User: The target is a DUF982 domain-containing protein from Xanthobacteraceae.

Target sequence: MSERWDMNLSEPVSFHKDGEARTLRTLDDARGLLSAHEPSEGDRELCQAAVTTVTKAASSGQPSDREMATEQMRILLRSLGWI

Starting minibinder: SEEKLEKIFSRAARFFENNSSYVDSLEVVDKPKSAEDLLKYQEERLKKVSEEIKSGELSEDMRDYAIAARYTLIARIREAKEALQ

Backbone model:
Amino acid sequence: MSERWDMNLSEPVSFHKDGEARTLRTLDDARGLLSAHEPSEGDRELCQAAVTTVTKAASSGQPSDREMATEQMRILLRSLGWI
Amino acid sequence: SEEKLEKIFSRAARFFENNSSYVDSLEVVDKPKSAEDLLKYQEERLKKVSEEIKSGELSEDMRDYAIAARYTLIARIREAKEALQ
Repeated sequence: MSERWDMNLSEPVSFHKDGEARTLRTLDDARGLLSAHEPSEGDRELCQAAVTTVTKAASSGQPSDREMATEQMRILLRSLGWI
Repeated sequence: SEEKLEKIFSRAARFFENNSSYVDSLEVVDKPKSAEDLLKYQEERLKKVSEEIKSGELSEDMRDYAIAARYTLIARIREAKEALQ
């Protein structure tokens, strides 16, 4: 089963990092952020949860899975202080 | 870190291929029609997944997925309660 990384999150997620406004729009955007971020001990579990839910959404394409991925990304970003 | 993260995404994909029964057991089958019923349903799901995490019977990969589901359910329950006020 090929993953659909070009699919949208259930809604765009806007955040602020290093003085710059950024927006996640697709599952690939979320994957890119997760790939670039080096987890600390304090956010390792949330990063792992985000990887899991984003991957499920890419595999299934289901709206409910994309909602879960979007919420998990928002939870991670809040934990990092970027929202 | 790119190699590590590629391995993580590949591992997650293999988990879903190999454990679809468990993943499906946590999914909504029939969507409740009212906000009150949705909230009750989501609270029941949160209780189930929390009990499974505490059981010590989940594999490491299943536990990781269950923890992710728990975080998401908590957020959805908060939103549902705010919508009902």

Expert: All structures and effects on binding here are computed from a model's assessment of the interface, not measured.

User: What does I8->F + A69->L do to the binder?

Expert: The starting binder has no reliable placement, so its contacts are unknown. The pair is predicted to be beneficial and becomes the reference. F8, in helix 1, meets target V51, and L69, in helix 3, meets target M68. Either larger side chain may bury more hydrophobic surface.

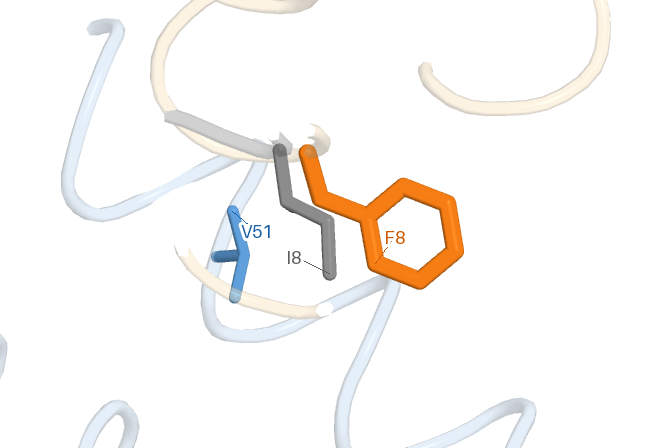
I8->F beside target V51, with the old side chain gray, the new one orange and target residues blue. Only one of the repeated predictions is pictured each time, with dashes for its possible hydrogen bonds; the discussion ignores those that don't recur across predictions.

User: And L5->Y + D64->T + R76->Y?

Expert: Binder L5 grazes target L34, S35 and V51, D64 grazes Q48 and T52, and R76 forms a salt bridge with E71. The calculation strongly disfavors this mutant. It cannot be placed reliably, perhaps partly because tyrosine lacks arginine's charge.

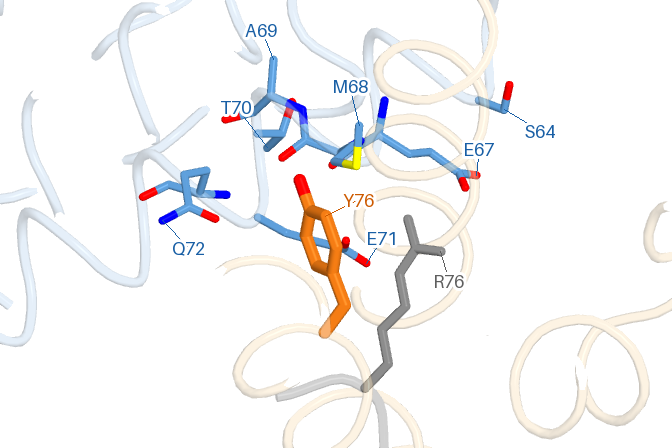
R76->Y overlaid on the reference pose, near target E67, M68 and E71.

User: What about E6->D?

Expert: E6, in helix 1, has no consistent target contact. The swap is predicted to strengthen binding and is kept. D6 has none either, so contacts don't explain the gain.

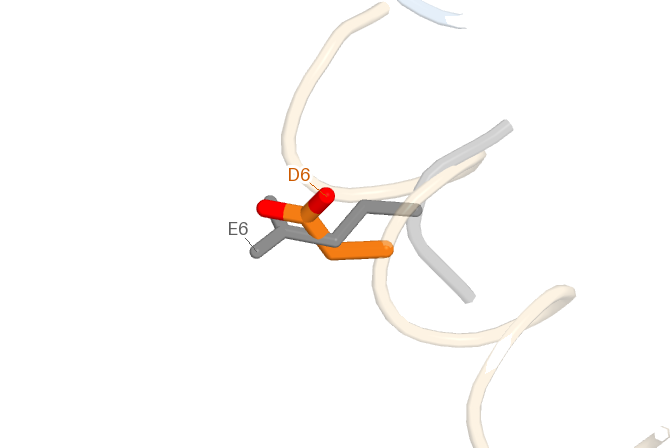
E6->D, with no target residue close enough to draw.

User: V23->E + I67->D?

Expert: Loop residue V23 rests on target K56, and I67 on target E45. The pair is predicted to destabilize the complex greatly. No dependable pose emerges; aspartate at 67 may repel target E45.

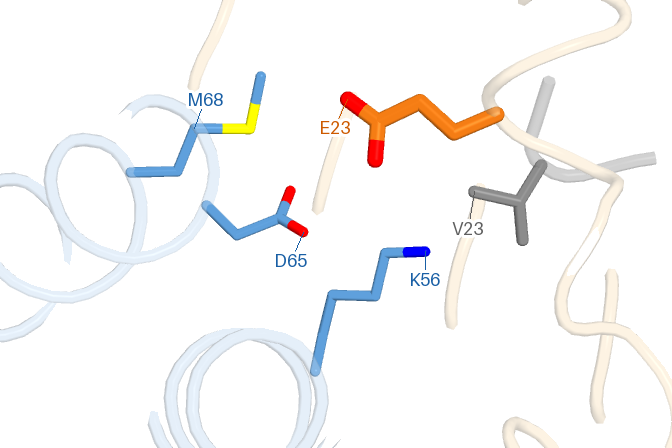
V23->E with target K56, D65 and M68.

User: How does F9->H + E17->D + Y71->L fare?

Expert: Binder F9 nestles against target W5, R31, L34 and V51, and E17 lies near the like-charged target E3. Y71 touches target E45 and L46, hydrogen-bonding to the former. Binding is predicted to weaken sharply. Placement becomes uncertain, plausibly because histidine is too polar for that patch or leucine cannot supply the hydrogen bond.

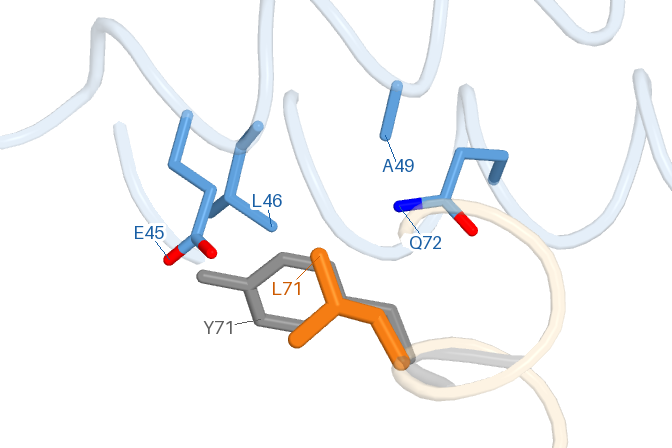
Y71->L with target E45, L46, A49 and Q72.

User: L5->I + Y71->Q + T72->V?

Expert: Binder L5 touches target L34 and S35, Y71 holds E45 and L46, and T72 contacts M68 and E71 while hydrogen-bonding to Q72. This mutant is predicted to be deleterious. I5 adds target P39 and C47, Q71 bonds to target Q72 instead, and V72 merely leans on Q72. Binder E3 gains a salt bridge to target R44, but target E71 loses its packing with R76 and has binder E79 nearby. The disruption along helix 3 may outweigh the gains.

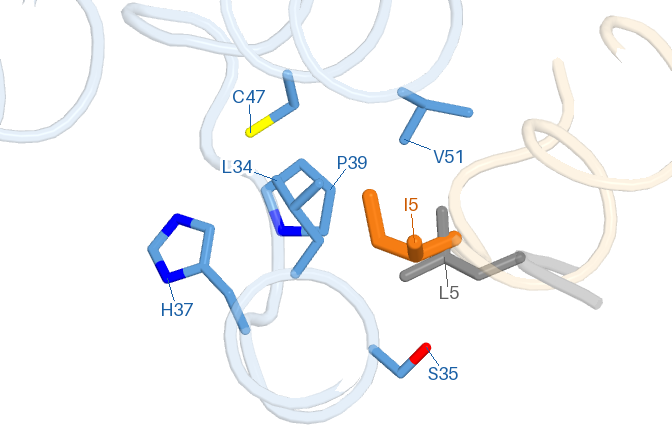
L5->I with target L34, S35, P39 and C47.

User: What of E17->K + Y65->F + Y71->F?

Expert: Binder E17 is near target E3, Y65 covers target T52, K56 and M68, and Y71 bonds to target E45. The swaps are predicted to diminish binding greatly, leaving no trustworthy pose. The lost tyrosine hydroxyls may matter, though the charge reversal could too.

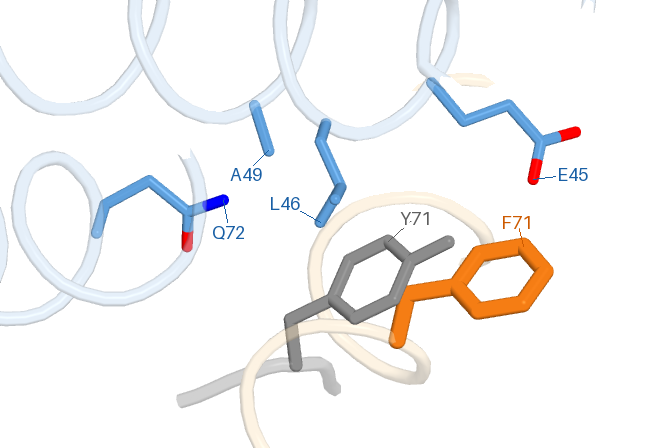
Y71->F with target E45, L46, A49 and Q72.

User: F8->M + L26->N?

Expert: In the current reference, F8 lies on target Q48, while loop residue L26 has no lasting contact. The calculation favors the pair, and both carry forward. M8 reaches target Q48 and V51, binder D64 settles against Q48, and N26 stays free. Flexible methionine may fit better, but its effect isn't isolated.

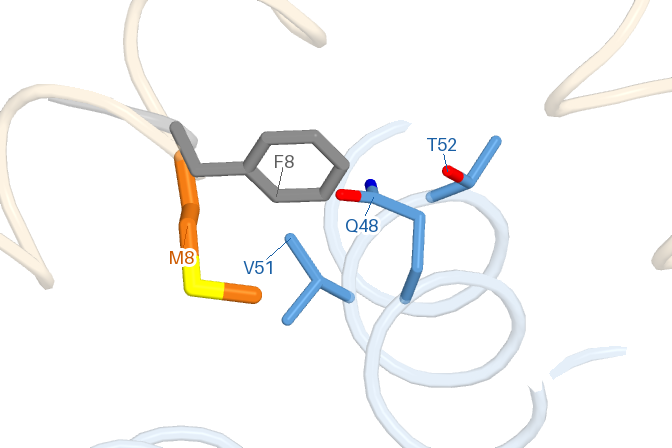
F8->M with target Q48, V51 and T52.

User: And F9->Y + R70->L?

Expert: F9 occupies the patch around target W5 and L34, and R70 brushes target E45. This is predicted to be highly deleterious. The binder loses its defined placement, possibly because a hydroxyl is costly to bury at position 9.

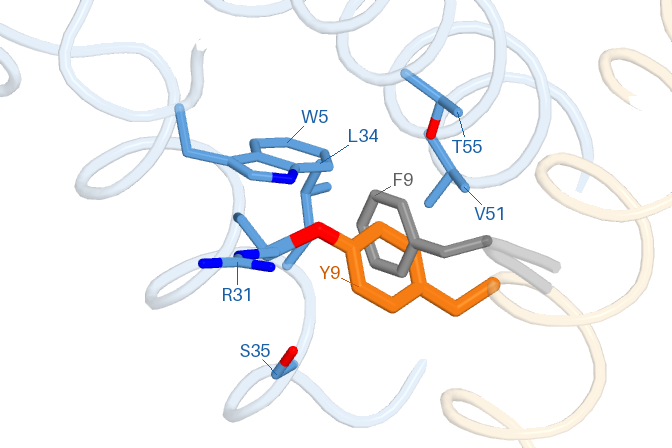
F9->Y with target W5, R31, L34 and V51.

User: V23->A + R76->W?

Expert: V23 touches target K56, and R76 pairs with target E71. A large weakening of binding is predicted. With no reliable pose, lost loop packing and a missing salt bridge are only candidate explanations.

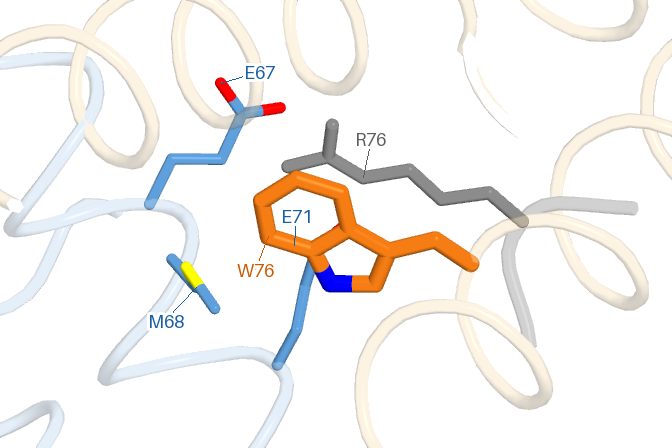
R76->W overlaid on the reference pose, with target E67, M68 and E71.

User: What happens with F9->E + F16->N?

Expert: F9 sits in its largely hydrophobic patch, and F16, further along helix 1, covers target T52, T55 and K56. The mutant is heavily disfavored by the calculation. Its position is unresolved, probably because polar side chains cannot replace the rings' packing.

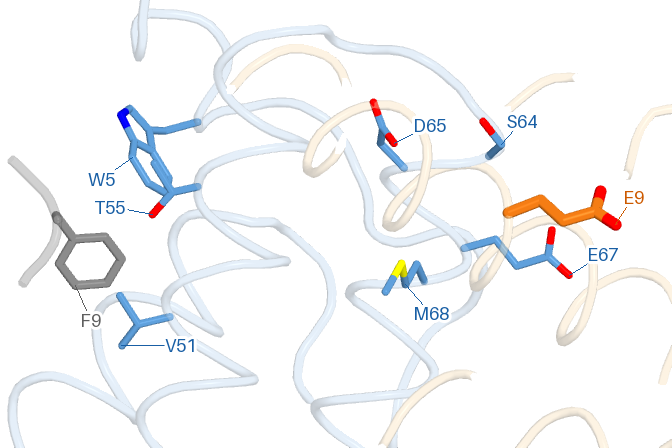
F9->E overlaid on the reference pose, with target residues including W5, V51 and T55.

User: F9->I + A12->R + R76->E?

Expert: Binder F9 contacts the target's W5 patch, A12 its T55, and R76 its E71. Together the swaps are predicted to destabilize the complex severely. No clear pose remains: isoleucine may fit poorly, arginine may crowd T55, and glutamate may repel E71.

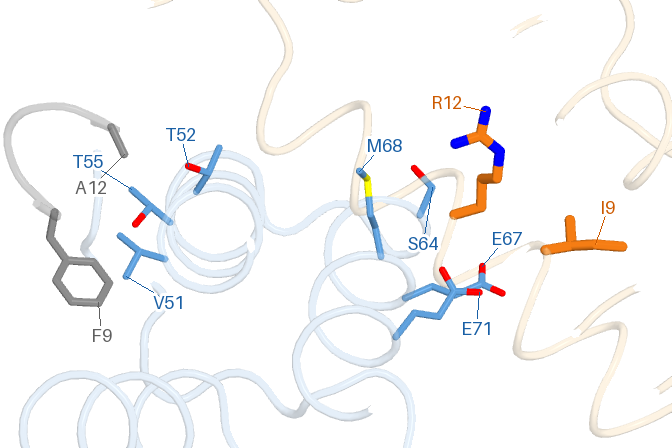
F9->I + A12->R overlaid on the reference pose, with target residues including V51, T52 and T55.

User: How about E2->S + K4->E + I67->V?

Expert: Binder E2 and K4, near the N-terminus, lack stable contacts, while I67 touches target E45. This mutant is predicted to boost binding greatly and becomes the reference. S2 hydrogen-bonds to the backbone of target S35 and H37 and rests on E38. E4 meets target P39 and forms a salt bridge with R44, and V67 retains the E45 contact. Binder L5 shifts from target S35 to P39, D6 bonds to target S35, and Y22 gains a backbone hydrogen bond with target K56. Anchoring the N-terminus likely helps, though no swap is tested alone.

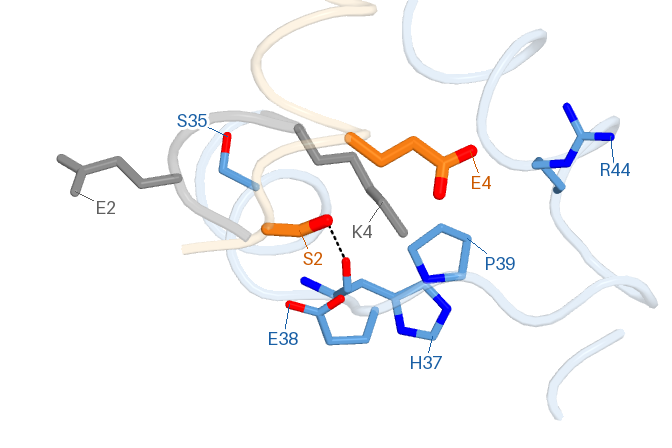
E2->S + K4->E, with the old binder overlaid on the new pose, near target S35, H37, E38, P39 and R44.

User: D64->E + R70->K?

Expert: D64 lies against target Q48, and R70 now has no persistent contact. The calculation strongly disfavors the pair. E64 only skims Q48, and K70 stays unengaged. Binder V23 gains target S59 and S60, but Y65 loses target M68 and V67 loses target E45, suggesting that helix 3 sits less well.

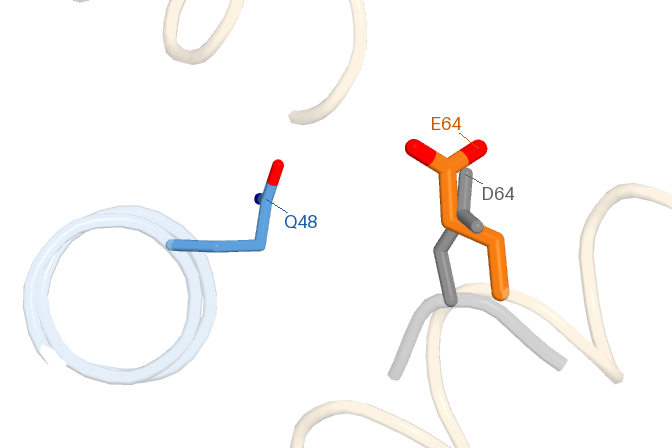
D64->E beside target Q48, with the old binder overlaid on the new pose.

User: A12->L + D24->N + Y41->A?

Expert: A12 touches target T55; binder D24, in a loop, and Y41, in helix 2, have no regular partner. Binding is predicted to diminish sharply. L12 spans target V51, T52 and T55, N24 grazes target K56, and A41 stays free. Despite added packing elsewhere, S2 loses its backbone bonds and E4 leaves target P39. Leucine's bulk may displace helix 1.

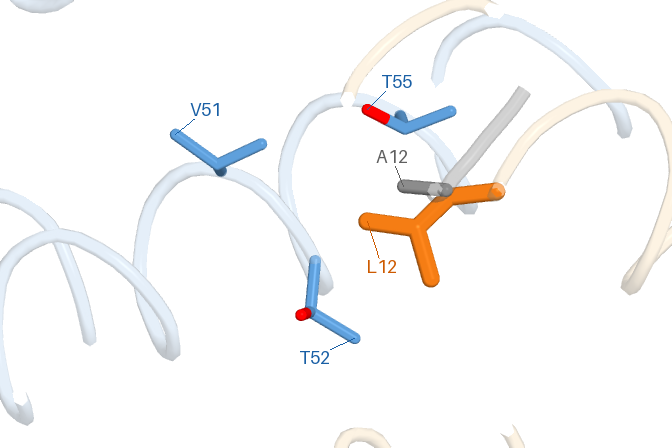
A12->L with target V51, T52 and T55.

User: And S2->Y + R76->Y?

Expert: S2 bonds to the target backbone at S35 and H37, and R76 pairs with target E71. The mutant is predicted to be very deleterious. Y2 lies on target S35 and A36, and Y76 on target E67 and E71. Binder E27 gains a salt bridge to target K56 but nears target D65, while binder E4, Y22 and Y65 lose contacts. Ring packing apparently cannot replace the polar bonds.

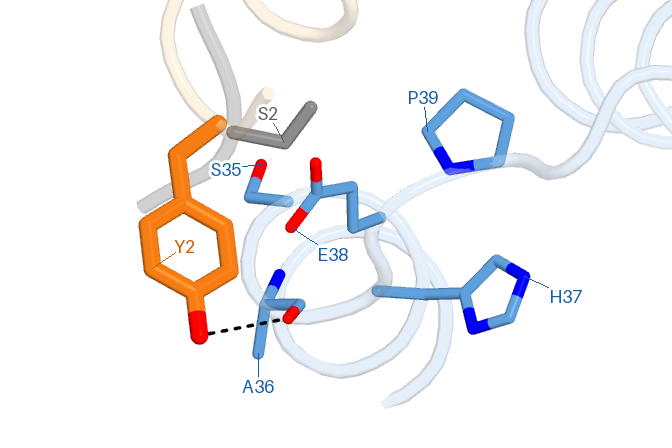
S2->Y with target S35, A36, H37, E38 and P39.

User: What does D64->E do alone?

Expert: D64 rests against target Q48. The swap is predicted to weaken binding greatly, even without R70->K. E64 still contacts Q48, but binder Y65 again loses target M68. The extra methylene may unsettle the neighboring tyrosine.

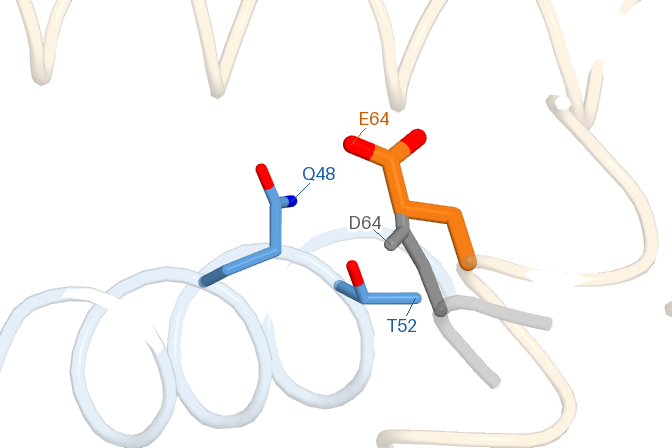
D64->E with target Q48 and T52.

User: Which design comes out best?

Expert: The one carrying E2->S + K4->E + E6->D + I8->M + L26->N + I67->V + A69->L, which is predicted to bind far better than the start.

Final sequence: SSEELDKMFSRAARFFENNSSYVDSNEVVDKPKSAEDLLKYQEERLKKVSEEIKSGELSEDMRDYAVALRYTLIARIREAKEALQ

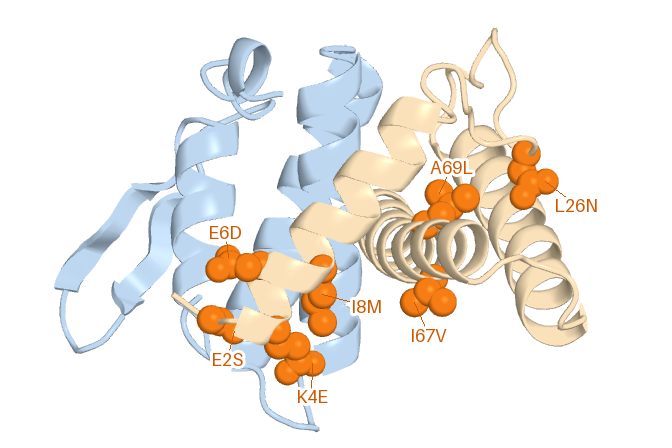
The final complex, with the target pale blue, the binder pale orange and side chains differing from the start as orange spheres.

User: What does this target want from a binder?

Expert: The predictions favor two packed helices and a polar N-terminal anchor. In the anchor, small S2 bonds to the target backbone, acidic E4 pairs with target R44, and D6 bonds to target S35. Helix 1 offers hydrophobic L5, M8, F9 and F16 around a small A12, with F9 against target W5, R31, L34 and V51.

On helix 3, they favor short D64 at target Q48, Y65 and L69 packed on target M68, hydrogen-bonding Y71 and T72 at target E45 and Q72, and positive R76 opposite target E71.

They most clearly disfavor glutamate at binder position 64. Replacing F9, Y71 or R76, adding bulk at 2 or 12, or putting an acid at 67 also looks unfavorable, though that evidence comes from combined swaps.